# Fitting a minibinder to a carrier domain

The binder covers a mostly helical surface of a carrier domain-containing protein from the FCB group, where leucine and isoleucine side chains lie among acidic and other polar residues.

Target sequence: MATGTWEKLRMLVSKQFSIHQRHIKPDTNIYADLGADELDILNLSIRVEETFNIHIPNEKLATLRGRAEGIVALIATLSCEQRPARTLGTLNSQGK

Starting minibinder, 69 residues: PSPGERARAERNLIRILRFTFGLADRGASPSFLAKAVSFAEDFGRKHGLEEPPELAELIEIARERARAQ

Predicted structure:
């Protein structure tokens, strides 16, 4: 699990729900365990997009109702797929 | 904000407005509808977005429903 991604997500959840970060574990379900409503989930998705500079497609929003570790995985996947500077890290396309 | 950050904020305001119209259409409680409208107002203000006419409409809807309580 990406340590920086996890810590940032925990901070976002802690701030939004006014709970200490120590209460947020990889298996924490934001929706069921923290009493989130639909607006809270939407707000969290917005904060995640802003923090990680990604776009969460509408069909992936349900992931935010699941376990925190699943949200981290989604962030990692989207960050990789949507990396704006990906080609700058590669010297050329013939990388064989 | 950068052009990309503003475009994201504009896209997200649209998401918030569609969500909030959905609440109104489903007959959500007046207090929850008001919460969503306030969130849209604060989001637009925070990101320096012009208030779209859809938000003005939702503000009036929320007021009417609060009075009907």
């Amino acid at each position: 699990m990406a340590t920086g991604t996890w810590e940032k997500l925990r901070m976002l959840v802690s701030k939004q729900f006014s709970i200490h970060q120590r209460h947020i574990k990889p298996d924490t379900n934001i929706y069921a365990d923290l009493g989130a409503d639909e607006l809270d989930i939407l707000n969290l998705s917005i904060r995640v997009e802003e923090t990680f500079n990604i776009h969460i497609p509408n069909e992936k929003l349900a992931t935010l109702r699941g376990r925190a570790e699943g949200i981290v995985a989604l962030i990692a996947t989207l960050s990789c797929e949507q990396r704006p500077a990906r080609t700058l890290g590669t010297l050329n396309s013939q990388g064989k | 904000p950068s052009p990309g950050e503003r475009a994201r904020a504009e896209r997200n305001l649209i998401r918030i407005l569609r969500f909030t119209f959905g609440l109104a259409d489903r007959g959500a409680s007046p207090s929850f509808l008001a919460k969503a409208v306030s969130f849209a107002e604060d989001f637009g203000r925070k990101h320096g977005l012009e208030e779209p006419p859809e938000l003005a409409e939702l503000i009036e809807i929320a007021r009417e429903r609060a009075r009907a309580q």

Every structure and outcome here is computed by a prediction model, not measured in an experiment. Each trial modifies the template, the best design so far. Residues belong to the binder unless marked as the target's.

## Arginine 8 to methionine, leucine 23 to phenylalanine, lysine 46 to arginine

Problem: How do two hydrophobic replacements in helix 1 and a conservative one in helix 2 fare?

Solution: The variant ranks far worse. In the template, Arg8 hydrogen-bonds to target Asn53, Leu23 grazes target Glu38, and Lys46 sits near the similarly charged target Arg47. Methionine lacks arginine's hydrogen-bond donors and Arg46 keeps the positive charge, but no reliable pose shows what matters.

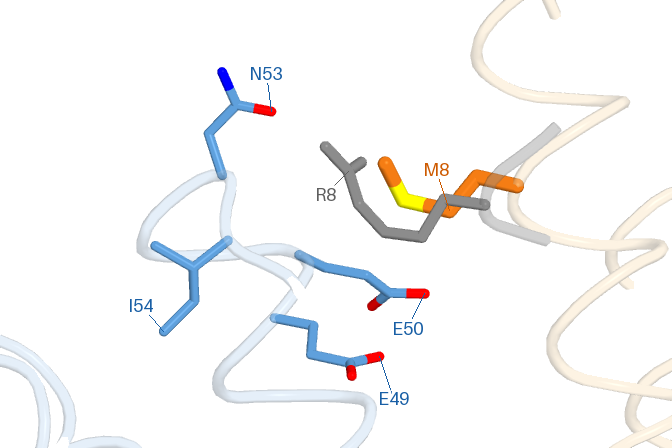
Arginine 8 to methionine, old side chain gray and new orange, with target residues including Glu49 and Asn53 in blue. Only one of the repeated predictions is pictured each time, with dashes for its possible hydrogen bonds; the discussion ignores those that don't recur across predictions.

## Arginine 15 to aspartate, phenylalanine 39 to aspartate

Problem: What happens when helices 1 and 2 each gain an acid?

Solution: Binding is predicted to weaken greatly, and the pose becomes uncertain. Arg15 forms a salt bridge with target Glu49, while Phe39 rests against target Leu39, Asn43 and Ile46. Aspartate probably repels the glutamate and covers the hydrophobic patch poorly.

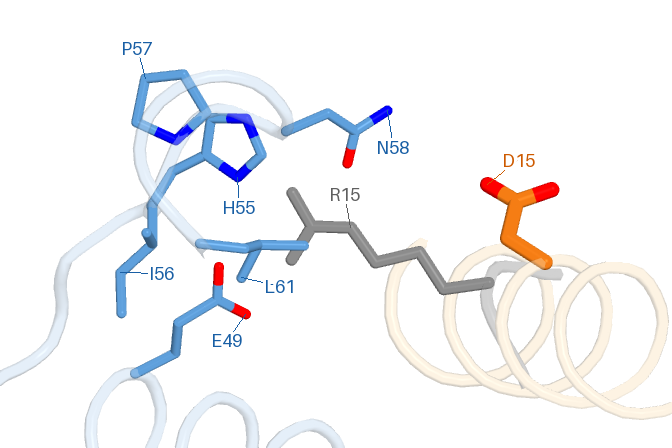
Arginine 15 to aspartate, overlaid on the template's pose near target Glu49 and Asn58.

## Arginine 15 to tyrosine, arginine 26 to glutamate, phenylalanine 32 to leucine

Problem: What if helix 1 loses positive charge and helix 2 loses a ring?

Solution: The predicted effect is strongly negative, with no dependable pose. Neither Tyr15 nor Glu26 can keep the arginines' salt bridges, to target Glu49 and Glu38 respectively. Leucine also offers less surface where Phe32 meets target Asp37 and Leu39.

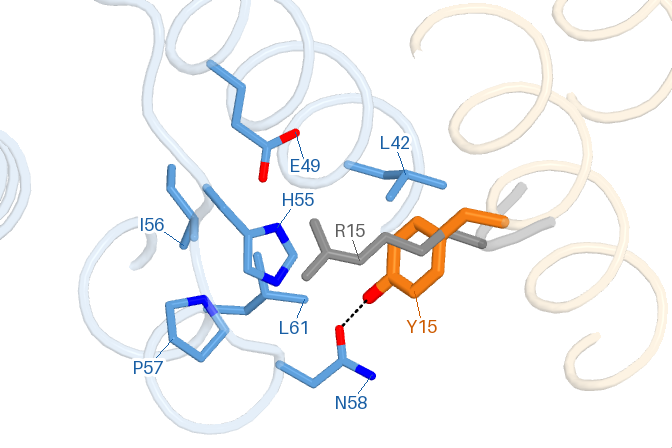
Arginine 15 to tyrosine, with target Leu42, Glu49 and Leu61.

## Arginine 15 to tyrosine, phenylalanine 39 to tyrosine, phenylalanine 43 to leucine

Problem: How does rearranging the aromatics of helices 1 and 2 play out?

Solution: It comes out far behind in the prediction and cannot be placed reliably. Tyr15 has no charge to offer target Glu49, Tyr39 adds a hydroxyl at a largely hydrophobic contact, and Leu43 replaces a ring that skims target Ile46 and Glu50. Any of these could contribute.

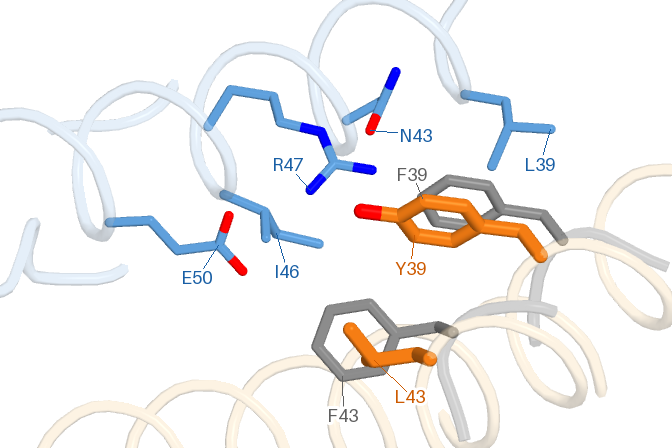
Phenylalanine 39 to tyrosine and phenylalanine 43 to leucine, overlaid on the template's pose near target Leu39 and Ile46.

## Arginine 11 to glutamine, arginine 15 to histidine, lysine 35 to alanine

Problem: What follows from shorter, mostly neutral side chains in helices 1 and 2?

Solution: The design is far inferior by the score, its placement unresolved. Arg11 only brushes target His55, but Arg15 pairs with target Glu49, and Lys35 pairs with target Asp37 while lying against target Leu39. Lost charge pairing is a plausible cause.

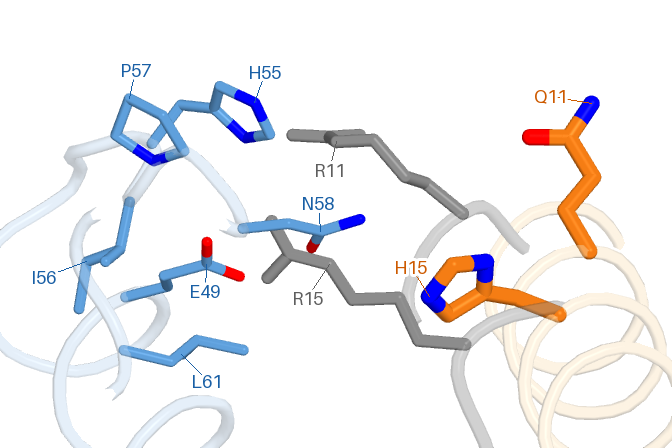
Arginine 15 to histidine and arginine 11 to glutamine, with target Glu49 and His55.

## Arginine 11 to serine, asparagine 12 to valine

Problem: How does helix 1 respond to two small neighbors?

Solution: The variant ranks worse and lacks a trustworthy pose. Asn12 lies against target Ile46, which valine might seem to suit, and Arg11 makes little contact. The contacts do not explain this result.

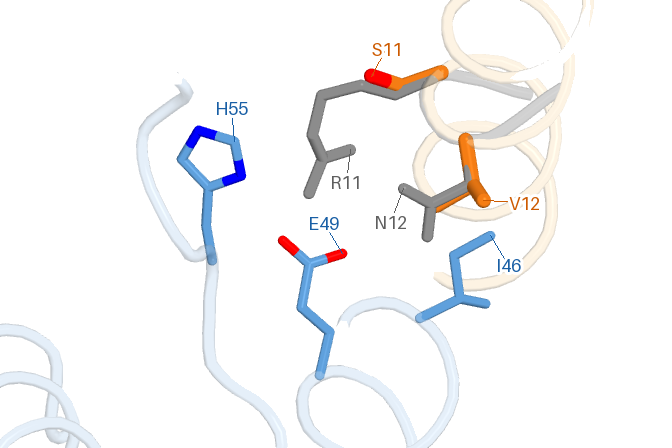
Asparagine 12 to valine and arginine 11 to serine, overlaid on the template's pose near target Ile46 and His55.

## Phenylalanine 19 to arginine, phenylalanine 32 to tryptophan

Problem: What do a new charge in helix 1 and a larger ring in helix 2 do?

Solution: They are predicted to weaken binding sharply, leaving the pose in doubt. Phe19 covers target Glu38, Leu39 and Leu42; arginine could pair with the acid but probably suits the leucines poorly. Tryptophan may also crowd target Asp37 and Leu39.

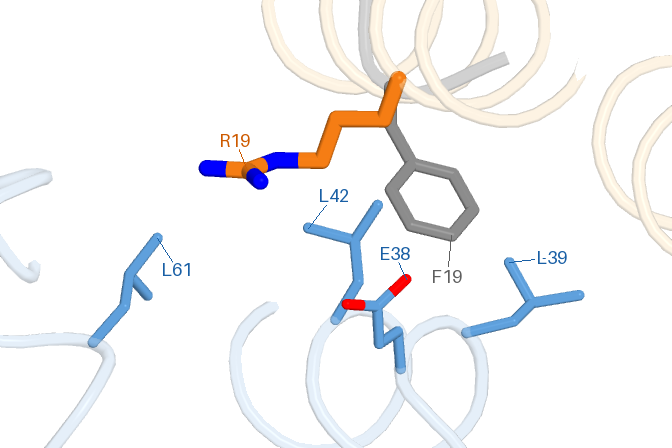
Phenylalanine 19 to arginine, overlaid on the template's pose near target Glu38, Leu39 and Leu42.

## Arginine 15 to tyrosine, phenylalanine 19 to asparagine

Problem: What if the aromatic ring moves one turn along helix 1?

Solution: The predicted effect is large and negative, and no credible pose emerges. Tyrosine cannot form the salt bridge to target Glu49, and small, polar asparagine is unlikely to cover target Leu39 and Leu42 as Phe19 does.

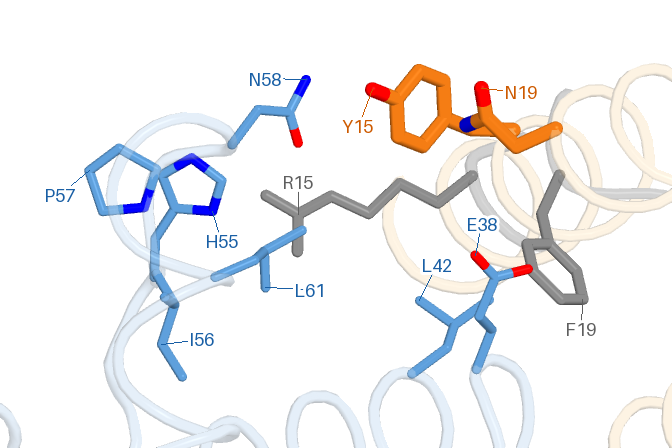
Arginine 15 to tyrosine and phenylalanine 19 to asparagine, overlaid on the template's pose near target Leu42 and Leu61.

## Arginine 8 to proline, arginine 26 to methionine, lysine 35 to threonine

Problem: How does neutralizing these positions in helices 1 and 2 fare?

Solution: It ranks far worse, with uncertain placement. The replaced side chains supply the hydrogen bond to target Asn53 and the salt bridges to target Glu38 and Asp37. Besides removing them, the trial introduces a proline that may distort helix 1.

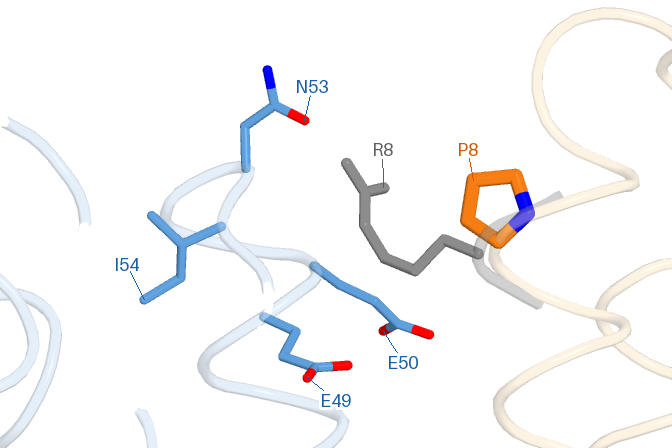
Arginine 8 to proline, overlaid on the template's pose near target Glu50 and Asn53.

## Arginine 8 to glutamine, phenylalanine 32 to tryptophan

Problem: What comes of an amide in helix 1 and extra bulk in helix 2?

Solution: The pair falls far behind in the prediction. Glutamine may not reach target Asn53, and tryptophan may fit poorly against target Asp37 and Leu39. Both Trp32 variants lack a reliable pose, though neither isolates that substitution.

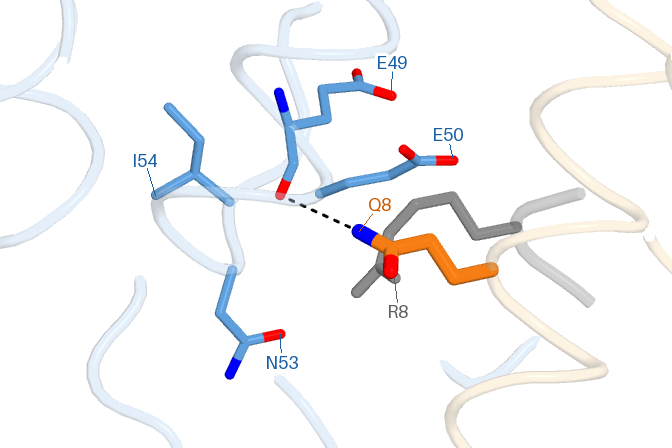
Arginine 8 to glutamine, with target Glu49, Glu50 and Asn53.

## Arginine 8 to glutamate, arginine 11 to valine, phenylalanine 32 to leucine

Problem: What if helix 1 turns more acidic while helix 2 loses bulk?

Solution: The ranking is essentially unchanged, and the template stays. The binder adopts another pose: Glu8 and Val11 make no lasting contact, and Leu32 meets target Ile46 instead of target Asp37 and Leu39. The tie therefore says little about the original interface.

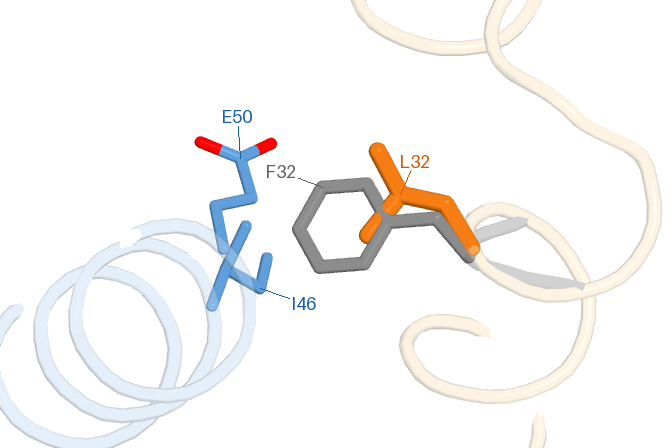
Phenylalanine 32 to leucine, with the old binder overlaid on the new pose near target Ile46 and Glu50.

## Asparagine 12 to glutamine, glutamate 51 to valine

Problem: What do a longer amide in helix 1 and a hydrophobic loop residue do?

Solution: They are predicted to strengthen binding, and both enter the template. Gln12 keeps the contact with target Ile46 and adds a hydrogen bond to target Glu49, plausibly through its extra reach. Arg15 also gains packing against target Leu42 and Leu61. Position 51 has no stable contact before or after, although removing an acid could help near an acidic target.

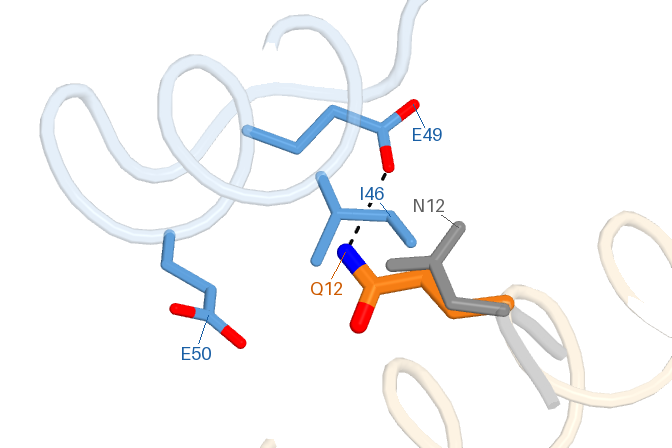
Asparagine 12 to glutamine, with target Ile46, Glu49 and Glu50.

## Leucine 23 to asparagine, alanine 36 to valine

Problem: How does a polar residue in helix 1 combine with a larger hydrophobic one in helix 2?

Solution: The variant ranks better and becomes the template. Asn23 gives up a faint contact with target Glu38, and Val36, like alanine, only grazes target Leu39. Arg11 loses the hydrogen bond and packing it has with target His55 in the preceding template, and Arg26 loses its salt bridge. These contacts leave the gain unexplained.

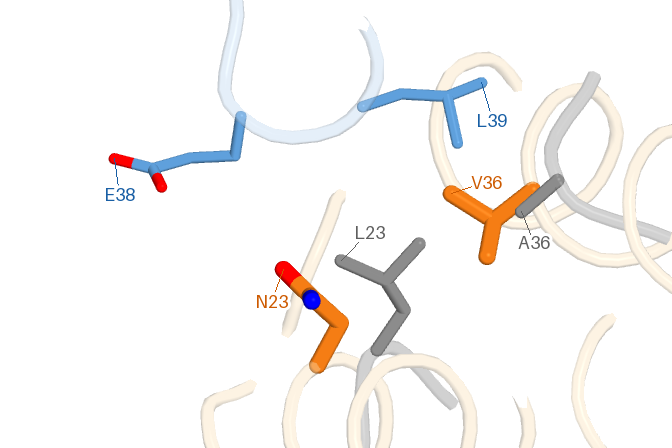
Alanine 36 to valine and leucine 23 to asparagine, with target Glu38 and Leu39.

## Arginine 18 to alanine, asparagine 23 to leucine, serine 29 to glutamate

Problem: What if helix 1 sheds an arginine and regains its leucine while a loop gains an acid?

Solution: The design comes out ahead in the prediction, and all three substitutions carry forward. Ala18 drops a marginal contact with target Asn58, Leu23 again brushes target Glu38, and position 29 still has no persistent partner. Such small shifts give no clear cause.

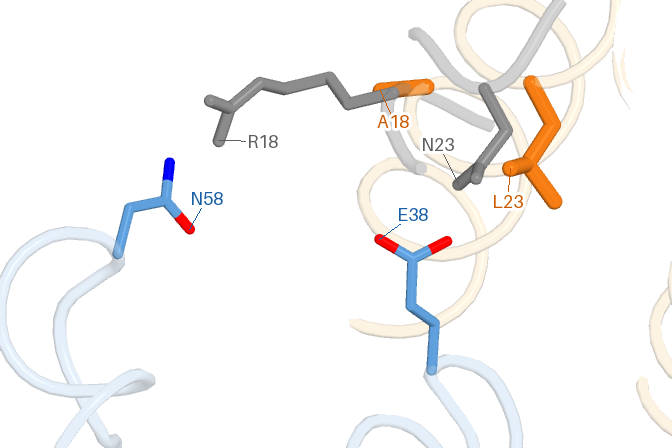
Arginine 18 to alanine and asparagine 23 to leucine, with target Glu38 and Asn58.

## Arginine 8 to glutamine, valine 36 to alanine

Problem: What follows from shortening a side chain in each of helices 1 and 2?

Solution: The result is far inferior by the score, and the pose changes. In the template, Arg8 lies along target Glu49 and Glu50 and hydrogen-bonds to target Asn53, while Val36 now presses on target Leu39. Gln8 holds no contact, and Ala36 meets target Leu42 instead. Losing both supports may let the binder shift.

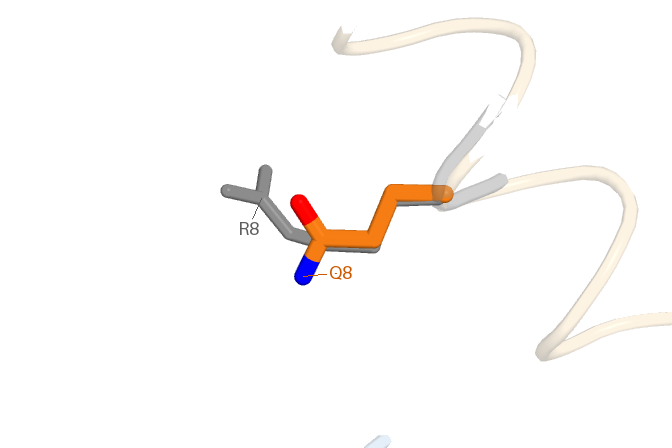
Arginine 8 to glutamine, with the old binder overlaid on the new pose and no target residue close enough to draw.

## Arginine 11 to valine, phenylalanine 19 to tyrosine

Problem: How does helix 1 take a branched residue and an added hydroxyl?

Solution: Predicted binding weakens greatly. In this template, Arg11 forms a salt bridge with target Glu49 and both hydrogen-bonds to and rests on target His55; valine merely skims that histidine. Tyr19 stays against target Glu38 and Leu42 and gains a hydrogen bond to the former, but leaves target Leu39. The new bond apparently cannot repay the losses.

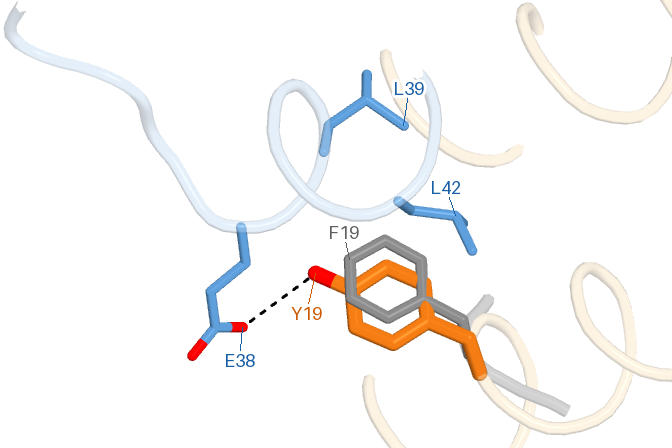
Phenylalanine 19 to tyrosine, with target Glu38, Leu39 and Leu42.

## Arginine 8 to glutamine, glycine 44 to valine

Problem: What happens when Gln8 accompanies a new side chain in helix 2?

Solution: The predicted effect is neutral, so the template stands. Gln8 loses the hydrogen bond to target Asn53 and only brushes target Glu49, Glu50 and Ile54. Neither residue at position 44 engages the target. Arg8 thus seems dispensable here, unless Val44 compensates indirectly.

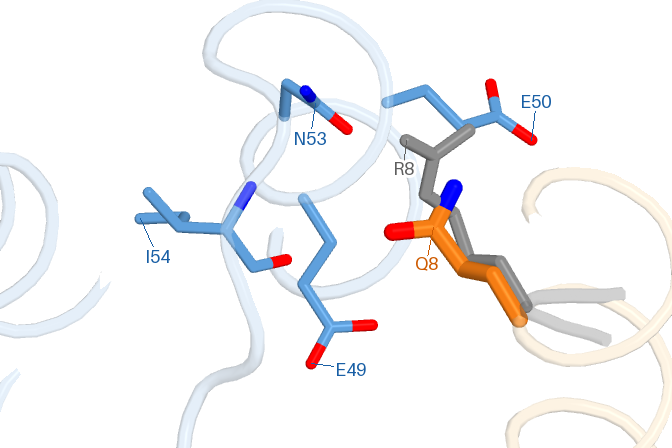
Arginine 8 to glutamine, with target Glu49, Glu50, Asn53 and Ile54.

## Arginine 8 to glutamine, phenylalanine 21 to arginine, glutamate 50 to proline

Problem: How does Gln8 fare beside a new charge in helix 1 and a loop proline?

Solution: This variant ranks worse. Gln8 trades arginine's packing and hydrogen bond for glancing contacts with target Glu49, Glu50, Asn53 and Ile54. Binder positions 21 and 50 have no stable target contact in either design. Since Gln8 can be tolerated, those two substitutions may disturb the binder's own fold.

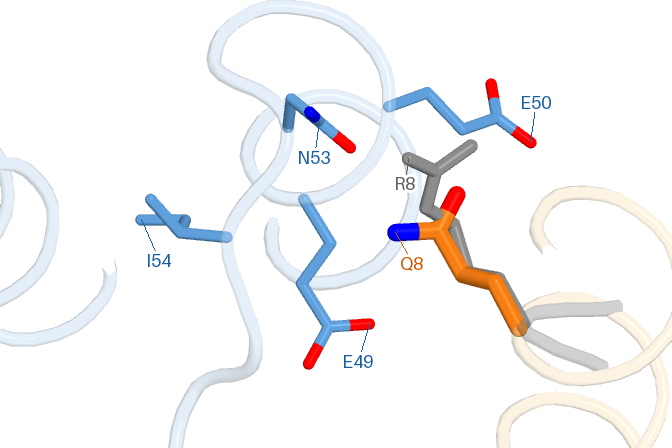
Arginine 8 to glutamine, shown with target Glu49, Glu50, Asn53 and Ile54.

## What this target wants from a binder

The best design ranks far better than the start and has a confidently predicted interface. It carries asparagine 12 to glutamine, arginine 18 to alanine, serine 29 to glutamate, alanine 36 to valine and glutamate 51 to valine.

Final sequence: PSPGERARAERQLIRILAFTFGLADRGAEPSFLAKVVSFAEDFGRKHGLEVPPELAELIEIARERARAQ

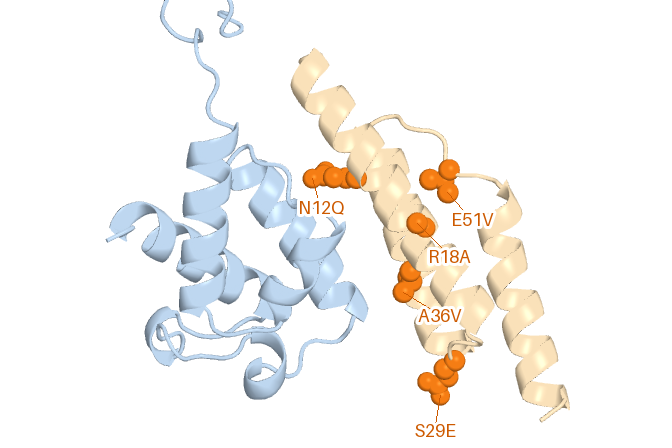
The final complex, target pale blue and binder pale orange, with side chains that differ from the start as orange spheres.

The predictions favor a hydrophobic center, with Ile16, Phe19, Phe32, Val36, Phe39 and Phe43 covering target Leu39, Leu42 and Ile46. Around it they favor long basic side chains facing acids: Arg11 and Arg15 at target Glu49, Arg26 at target Glu38, and Lys35 at target Asp37. Arg15 also hydrogen-bonds to target Asn58 and the backbone of target Ile56, and every variant replacing it ranks far worse. Position 12 appears to suit an amide long enough to reach target Glu49, while Arg8 is sometimes replaceable.

The predictions discourage removing the salt bridges, putting polar groups at positions 19 or 39, and enlarging position 32 to tryptophan. Because every trial combines substitutions, each of these preferences remains an inference.